User: The target is a bacterial acetyltransferase of the GNAT family. What does its binding site look like for this 63-residue minibinder?

Target: MATRIALSNDQTIVIGVLTLAFSTDPMARWSFSDPARYLETFPSLARAFGGGAFENGTAYITDGYTGAALWLPPGVSSDEESLKEIFENATSDDIKEDMQVIFEQMEKFHPTQPHWYLPMIGVDPVCQGSGIGSALMTEALKVVDRDGIMAYLESSNPKNVPLYQRYGFEVIAEIQSGSSPILRPMLRKAR

Starting binder: RDDDDDDDDDLEDFSREADRIIRRLREGRFENPDEKWAYLIEQLAAIRNKSHRKIFLEKLAAL

Predicted structure:
Amino acid sequence: MATRIALSNDQTIVIGVLTLAFSTDPMARWSFSDPARYLETFPSLARAFGGGAFENGTAYITDGYTGAALWLPPGVSSDEESLKEIFENATSDDIKEDMQVIFEQMEKFHPTQPHWYLPMIGVDPVCQGSGIGSALMTEALKVVDRDGIMAYLESSNPKNVPLYQRYGFEVIAEIQSGSSPILRPMLRKAR
Amino acid sequence: RDDDDDDDDDLEDFSREADRIIRRLREGRFENPDEKWAYLIEQLAAIRNKSHRKIFLEKLAAL
């Protein structure tokens, strides 16, 4: 399965692939219990989290539109103000305090040293187990390792932790509040 | 086989089908959120044609 850098005119399709992929994600399901709200919100959420990948040439897509990843190089961060506004507007009142705690914990564990950040990686649920996630990780990590800089992500789906561990990420914390699933910050040492 | 007139008609037919699927997700009645999620995942799993996938994914991103 060929993996390529997604260009600016690929943004819509990449966001669509991620919308499909995160439809089975526990954190997404908890944040947006109604699928209609999820569909209306997730594209802007994905752009706020990882849209900087398109501008920096660090977004990836696989042939057949079966997987995508958004990577942020050192010095590029998510649009955190937009993220907070999106979640405030789109989530039910009963989880808003827990969401705020989760954001505060994410900020606490996010590295302050130069690092690559993977805010989003997703594979079409019907194509899981076919090596697409590995292909996306392999291609991006060539660039990360050429730079000799550490990498960071937060895993929202426990099924993906073994994949990240195979690529050298280690869990450094668990973030949880109220009824939320566990979010797992993971760090990969520079190579 | 490359693009031809049959492919264009097929894409327009699918585009209308995609709109109906999305409309049902947004406006349709489901007994509970899990049934609605299952419907979404089942429809996406059924779309294996590369051009159809592209159309559907673009519509999802535009919501």
């Amino acid at each position: 399965m060929a993996t390529r850098i997604a260009l600016s005119n690929d943004q819509t399709i990449v966001i669509g692939v991620l919308t499909l992929a995160f439809s089975t994600d526990p954190m997404a399901r908890w944040s947006f219990s109604d699928p209609a709200r999820y569909l209306e919100t997730f594209p802007s959420l994905a752009r706020a989290f990882g849209g900087g990948a398109f501008e920096n040439g660090t977004a990836y897509i696989t042939d057949g539109y079966t997987g995508a990843a958004l990577w942020l190089p050192p010095g590029v961060s998510s649009d955190e103000e937009s993220l907070k506004e999106i979640f405030e507007n789109a989530t039910s009142d009963d989880i808003k305090e827990d969401m705020q705690v989760i954001f505060e914990q994410m900020e606490k564990f996010h590295p302050t040293q130069p690092h690559w950040y993977l805010p989003m990686i997703g594979v079409d649920p019907v194509c899981q187990g076919s090596g697409i996630g590995s292909a996306l990780m392999t291609e991006a990590l060539k660039v990360v390792d050429r730079d000799g800089i550490m990498a960071y992500l937060e895993s929202s789906n426990p099924k993906n932790v073994p994949l990240y561990q195979r690529y050298g990420f280690e869990v450094i914390a668990e973030i949880q509040s109220g009824s939320s699933p566990i979010l797992r910050p993971m760090l990969r040492k520079a190579r | 086989r490359d693009d031809d007139d049959d492919d264009d008609d097929d894409l327009e037919d699918f585009s209308r089908e995609a709109d109906r699927i999305i409309r049902r997700l947004r406006e349709g009645r489901f007994e509970n959120p899990d049934e609605k999620w299952a419907y979404l995942i089942e429809q996406l799993a059924a779309i294996r044609n590369k051009s159809h996938r592209k159309i559907f994914l673009e519509k999802l991103a535009a919501l």

Reply: The site is mostly helical. Target residues Ile13, Val17, Leu20 and Leu39 offer nonpolar surface, while loops contribute Asp34, Tyr65 and Asp124. The binder meets them mainly through its second and third helices. All structures and outcomes here are computed predictions, not measurements.

User: Would the binder swap Arg53Glu leave binding unaffected?

Reply: No, predicted binding drops. Arg53, in helix 3, forms a salt bridge with target Asp124 and a hydrogen bond to the backbone of target Tyr65. With glutamate, the binder cannot be placed reliably. Repulsion from Asp124 is a plausible cause, and the starting sequence remains the working design.

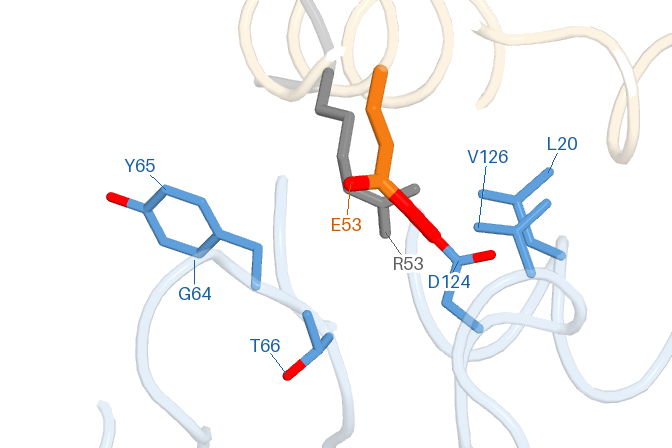
Arg53Glu near target Tyr65 and Asp124, with the old side chain gray, the new one orange and target residues blue. These views use one predicted model apiece and draw its polar contacts as dashes; the text goes by what most predictions agree on, which may be fewer bonds.

User: Is Lys50Pro harmful or helpful to the complex?

Reply: Neither; it is predicted to be roughly neutral. Lys50 in helix 3 rests against target Tyr65, whereas proline makes no lasting contact. That interaction seems dispensable, but without a gain, lysine stays.

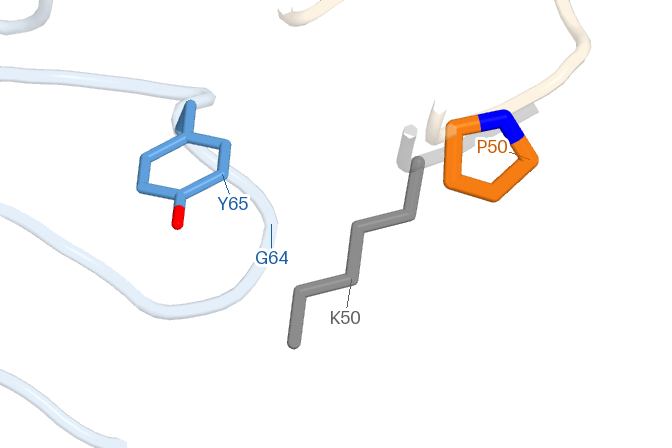
Lys50Pro beside target Gly64 and Tyr65.

User: Claim: the Ala45Gly variant binds better than the working design. Agree or disagree?

Reply: Disagree; the predictions are about equal. Both residues only graze target Val126 from helix 2, so the methyl group probably contributes little there. Alanine stays.

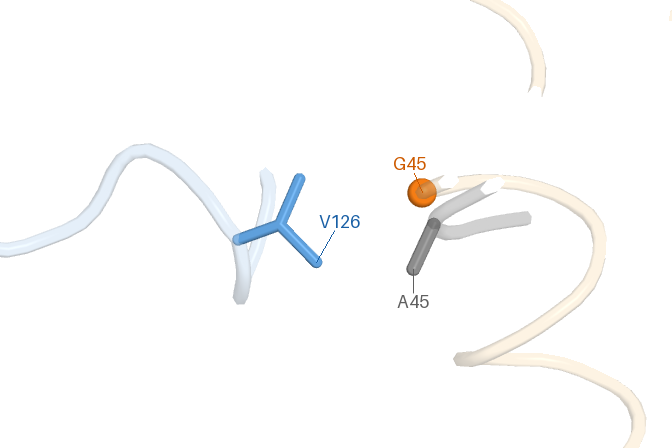
Ala45Gly beside target Val126.

User: Is Ala61Pro an improvement or a regression?

Reply: Neither; modelled binding is on par, and the swap is left out. Ala61 in helix 3 packs against target Thr12 and Ile15. Proline keeps both and adds target Pro43, while binder Arg53 loses its hydrogen bond to the target backbone. These changes may offset each other.

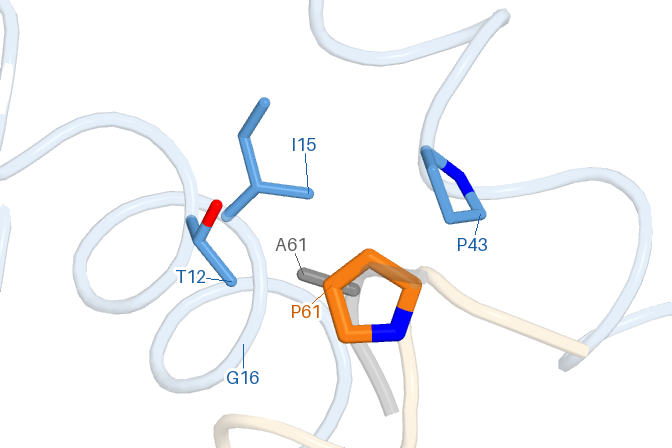
Ala61Pro among target Thr12, Ile15 and Pro43.

User: Rank Ala61Gly against the working design: which binds more strongly?

Reply: The variant is predicted to be far stronger. Alanine's packing gives way to glancing contacts with target Thr12, Ile15, Gly16, Pro43 and Arg47, and binder Glu58 leaves target Thr12. The contacts alone don't explain such a gain, but having no side chain may let the helix settle more comfortably against the target. Gly61 enters the working design.

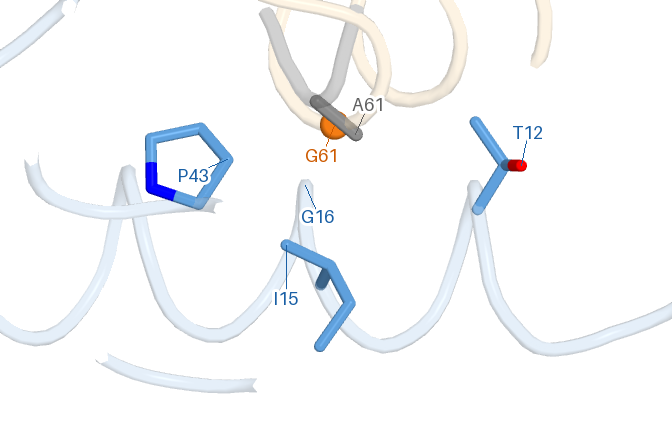
Ala61Gly with target Thr12, Ile15, Gly16 and Pro43.

User: Would skipping Asp13Glu mean missing a better binder?

Reply: No, it is expected to bind about the same. Neither acidic residue steadily contacts the target from this position in helix 1, so aspartate stays.

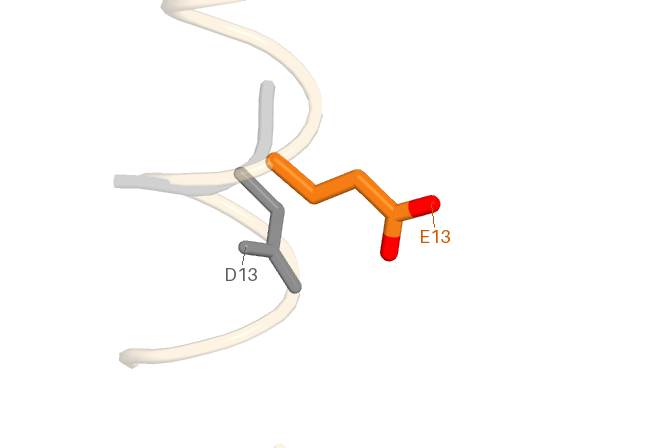
Asp13Glu, with no target residue close enough to draw.

User: Is it true that Gly61Tyr would leave binding unchanged?

Reply: No, computed binding falls sharply. Where glycine only brushes the surface, tyrosine packs against target Ile15, Gly16, Thr19 and Pro43 and hydrogen-bonds to Thr19. Binder Lys50 also gains target Gly64, but binder Leu25 and Leu63 both lose target Leu39. The ring may win local contacts by wedging other parts of the interface apart. Glycine stays.

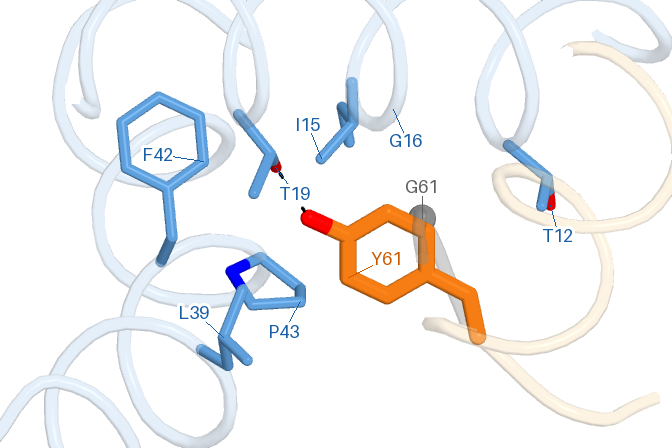
Gly61Tyr among target Ile15, Gly16, Thr19, Leu39 and Pro43.

User: Does Leu40Phe harm or help the complex?

Reply: It helps, according to the prediction. Leu40 in helix 2 hardly reaches target Ser23, while phenylalanine packs against both Ser23 and Leu39. Binder Trp37, Arg53 and Leu60 also gain contacts with target Asp34, Val126 and Leu20, respectively. The larger ring probably fills space that leucine leaves open. Phe40 joins Gly61 in the working design.

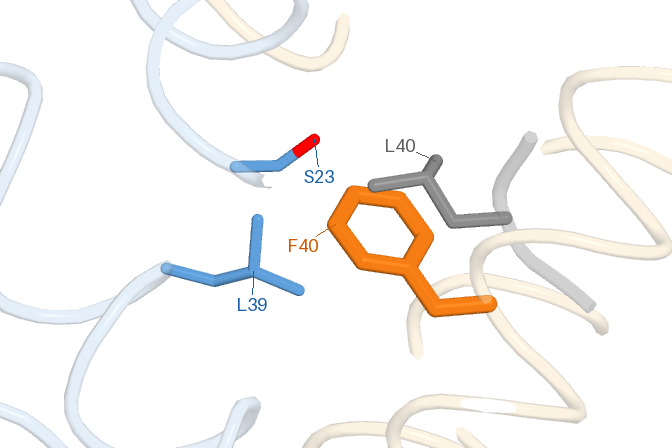
Leu40Phe beside target Ser23 and Leu39.

User: Suppose I claim that Leu25Phe makes a better binder. Do you agree?

Reply: I disagree; it is predicted to bind worse. Leu25 in helix 1 contacts target Leu39, and phenylalanine adds target Pro35. However, binder Trp37 loses target Asp34, and binder Leu60 loses target Thr19 and Leu20. Extra bulk here may shift the other helices, so leucine stays.

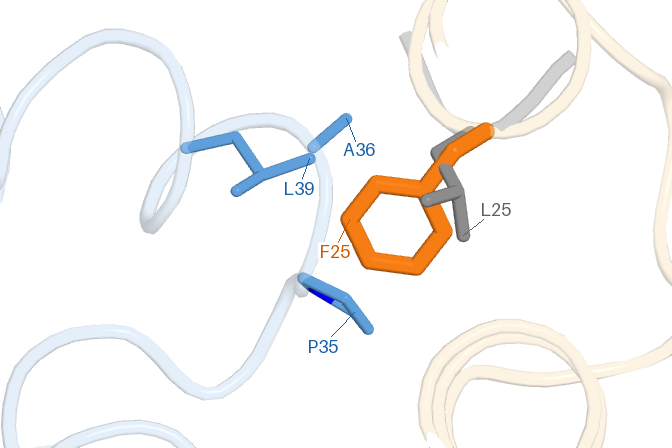
Leu25Phe near target Pro35, Ala36 and Leu39.

User: For binding, is Gly61Glu a step forward or back?

Reply: A large step back in the prediction. In the current working design, Gly61 hydrogen-bonds through its backbone to target Arg47. Glutamate might seem a natural partner for that arginine, yet the variant has no dependable docking position. Crowding may outweigh any charge attraction, and glycine stays.

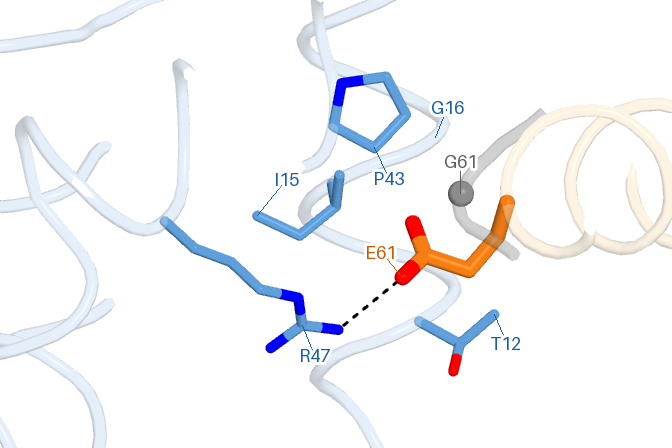
Gly61Glu near target Ile15, Pro43 and Arg47.

User: Which binds more strongly, the Gly61Thr variant or the working design?

Reply: The working design, by a wide predicted margin, so it stands. Threonine packs against target Ile15 in place of glycine's hydrogen bond. Binder Leu57 gains target Gly16 and binder Leu60 gains target Leu39, but binder Lys54 and Glu58 lose target Ile13, and binder Trp37 loses target Asp34. Even a small branched side chain seems to disturb how helix 3 sits.

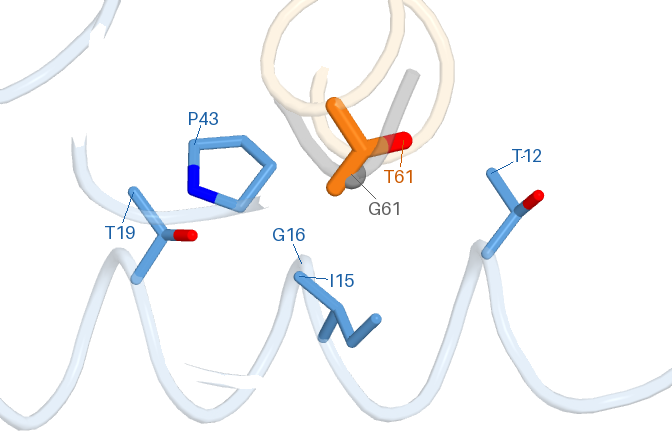
Gly61Thr among target Thr12, Ile15, Gly16 and Thr19.

User: If I drop Leu60Phe, do I miss a better binder?

Reply: No, drop it; modelled binding declines steeply. Leu60 in helix 3 lies against target Thr19 and Leu20. Phenylalanine contacts target Leu39 instead, while binder Trp37 and Arg53 lose their packing against target Asp34 and Val126, respectively. The ring apparently cannot fit where leucine does.

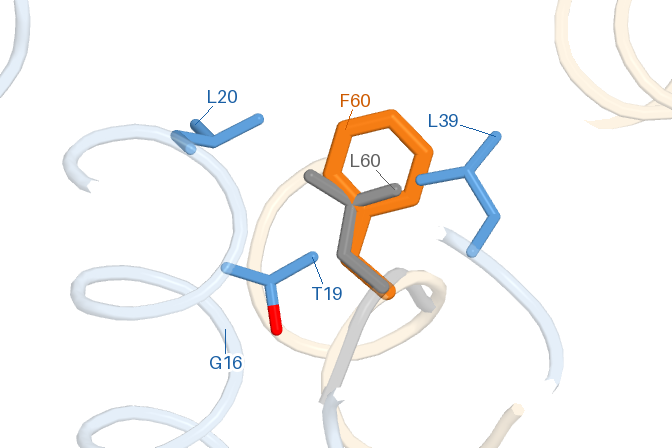
Leu60Phe with target Thr19, Leu20 and Leu39.

User: Would binding be unaffected by Leu25Tyr?

Reply: No, it is predicted to weaken greatly. Like phenylalanine, tyrosine keeps target Leu39 and adds Pro35. Meanwhile, binder Trp37 loses its hydrogen bond to the backbone of target Ser33, binder Arg53 loses target Val126, and binder Leu60 loses target Leu20. Both aromatic swaps suggest that a ring here costs contacts elsewhere. Leucine stays.

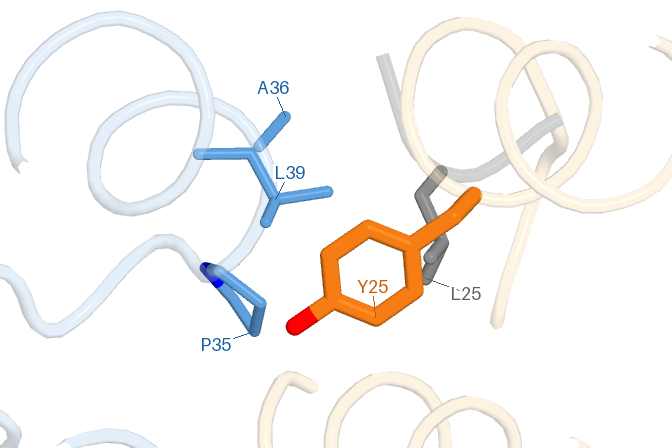
Leu25Tyr near target Pro35, Ala36 and Leu39.

User: Is Leu44Ala harmful or helpful?

Reply: Helpful, as modelled. Both residues contact target Leu20 from helix 2. With alanine, binder Phe40 also reaches that leucine and binder Ile41 gains target Thr24, although binder Gly61 loses its hydrogen bond to target Arg47. The smaller side chain may give its neighbours room to pack. Ala44 joins Phe40 and Gly61 in the working design.

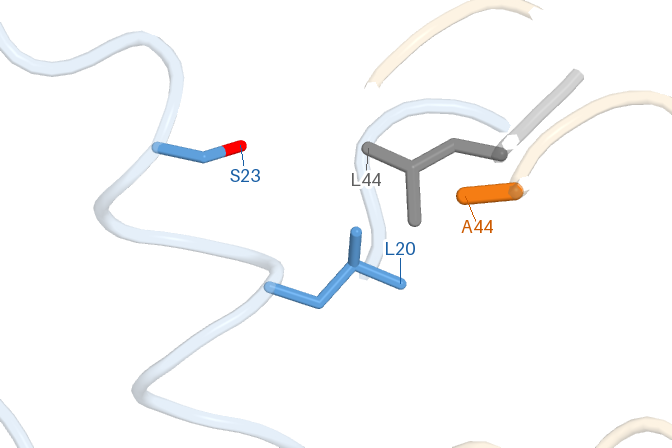
Leu44Ala beside target Leu20 and Ser23.

User: Claim: Leu57Phe binds better than the working design. Agree or disagree?

Reply: Disagree; computed binding is about equal. Leu57 in helix 3 covers target Ile13, Val17 and Leu20, and phenylalanine adds Gly16 and Tyr65. Binder Lys50 gains a salt bridge to target Asp63 and packing against Tyr65, and binder Arg53 hydrogen-bonds to the backbone of target Gly64. Against that, binder Leu60 loses target Thr19 and binder Leu63 loses target Leu39. The trade appears even, so leucine stays.

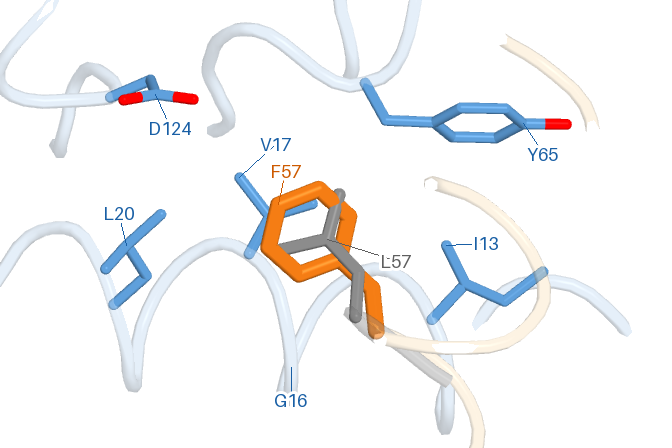
Leu57Phe among target Ile13, Val17, Leu20 and Tyr65.

User: Is the Trp37Glu variant an improvement or a regression?

Reply: A predicted regression. From helix 2, Trp37 spreads across target Ser23, Arg29, Ser33, Asp34, Pro35 and Tyr38, hydrogen-bonding to the Ser33 backbone. Glutamate contacts only target Thr24 and Arg29. Both it and binder Asp34 form salt bridges with that arginine. Binder Ile41 and Ala45 gain target Pro125 and Val126, respectively, while binder Leu60 loses target Thr19. The new interactions apparently cannot replace the broad indole ring, so tryptophan stays.

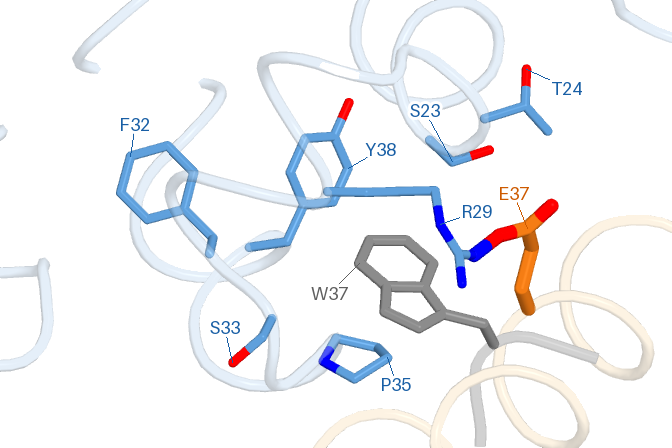
Trp37Glu with target Ser23, Arg29, Ser33, Pro35 and Tyr38.

User: How does Arg1Met rank against the working design?

Reply: They look equivalent in the prediction. Neither residue holds a contact with the target from the binder's N-terminal loop, and arginine stays.

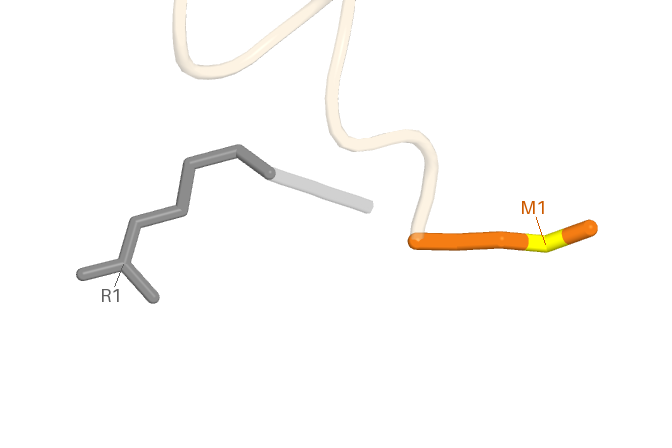
Arg1Met, with the old binder overlaid on the new pose and no target residue near enough to draw.

User: Would leaving out Lys54Glu cost me a better binder?

Reply: No, expected binding is about the same, so lysine stays. Either residue packs against target Ile13 and Tyr65 from helix 3, while binder Glu58 shifts from target Ile13 to Thr12. The side chain's carbon stem may matter more here than its charge.

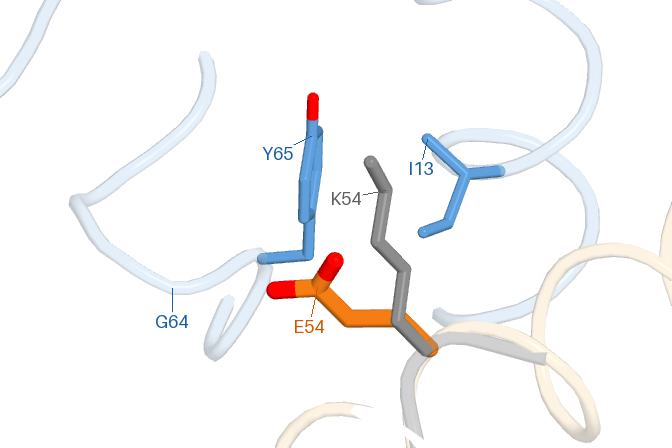
Lys54Glu beside target Ile13, Gly64 and Tyr65.

User: Which design comes out best overall?

Reply: The one combining Leu40Phe, Leu44Ala and Ala61Gly. It is predicted to bind far better than the start, with a confidently modelled interface.

Its sequence: RDDDDDDDDDLEDFSREADRIIRRLREGRFENPDEKWAYFIEQAAAIRNKSHRKIFLEKLGAL

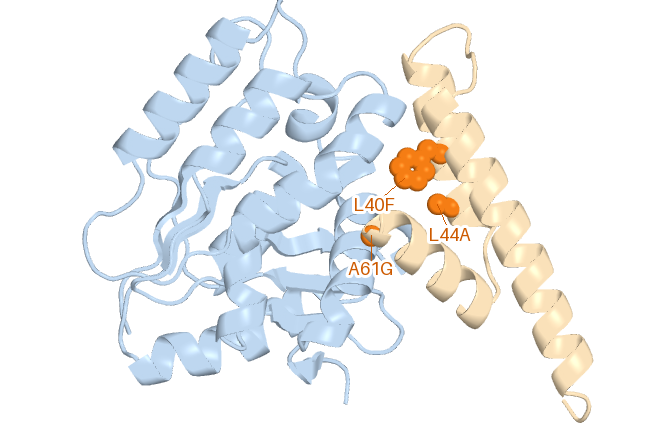
The final complex, with the target pale blue, the binder pale orange and side chains that differ from the start as orange spheres.

User: What does this target want from a binder?

Reply: The predictions favor nonpolar packing with side chains sized to each spot. On binder helix 2, that means tryptophan at 37 for the patch around target Pro35, phenylalanine at 40 reaching target Leu20, Ser23 and Leu39, and a small alanine at 44. On helix 3, they favor arginine at 53 opposite target Asp124, leucine or phenylalanine at 57, leucine at 60 and, above all, glycine at 61. Leucine at 25 on helix 1 adds packing against target Leu39.

They disfavor aromatic rings at binder position 25, phenylalanine at 60, glutamate at 37 or 53, and every side chain tried at 61. Extra contacts at one residue are a poor guide on their own, so judge each swap by how the whole interface is predicted to fit.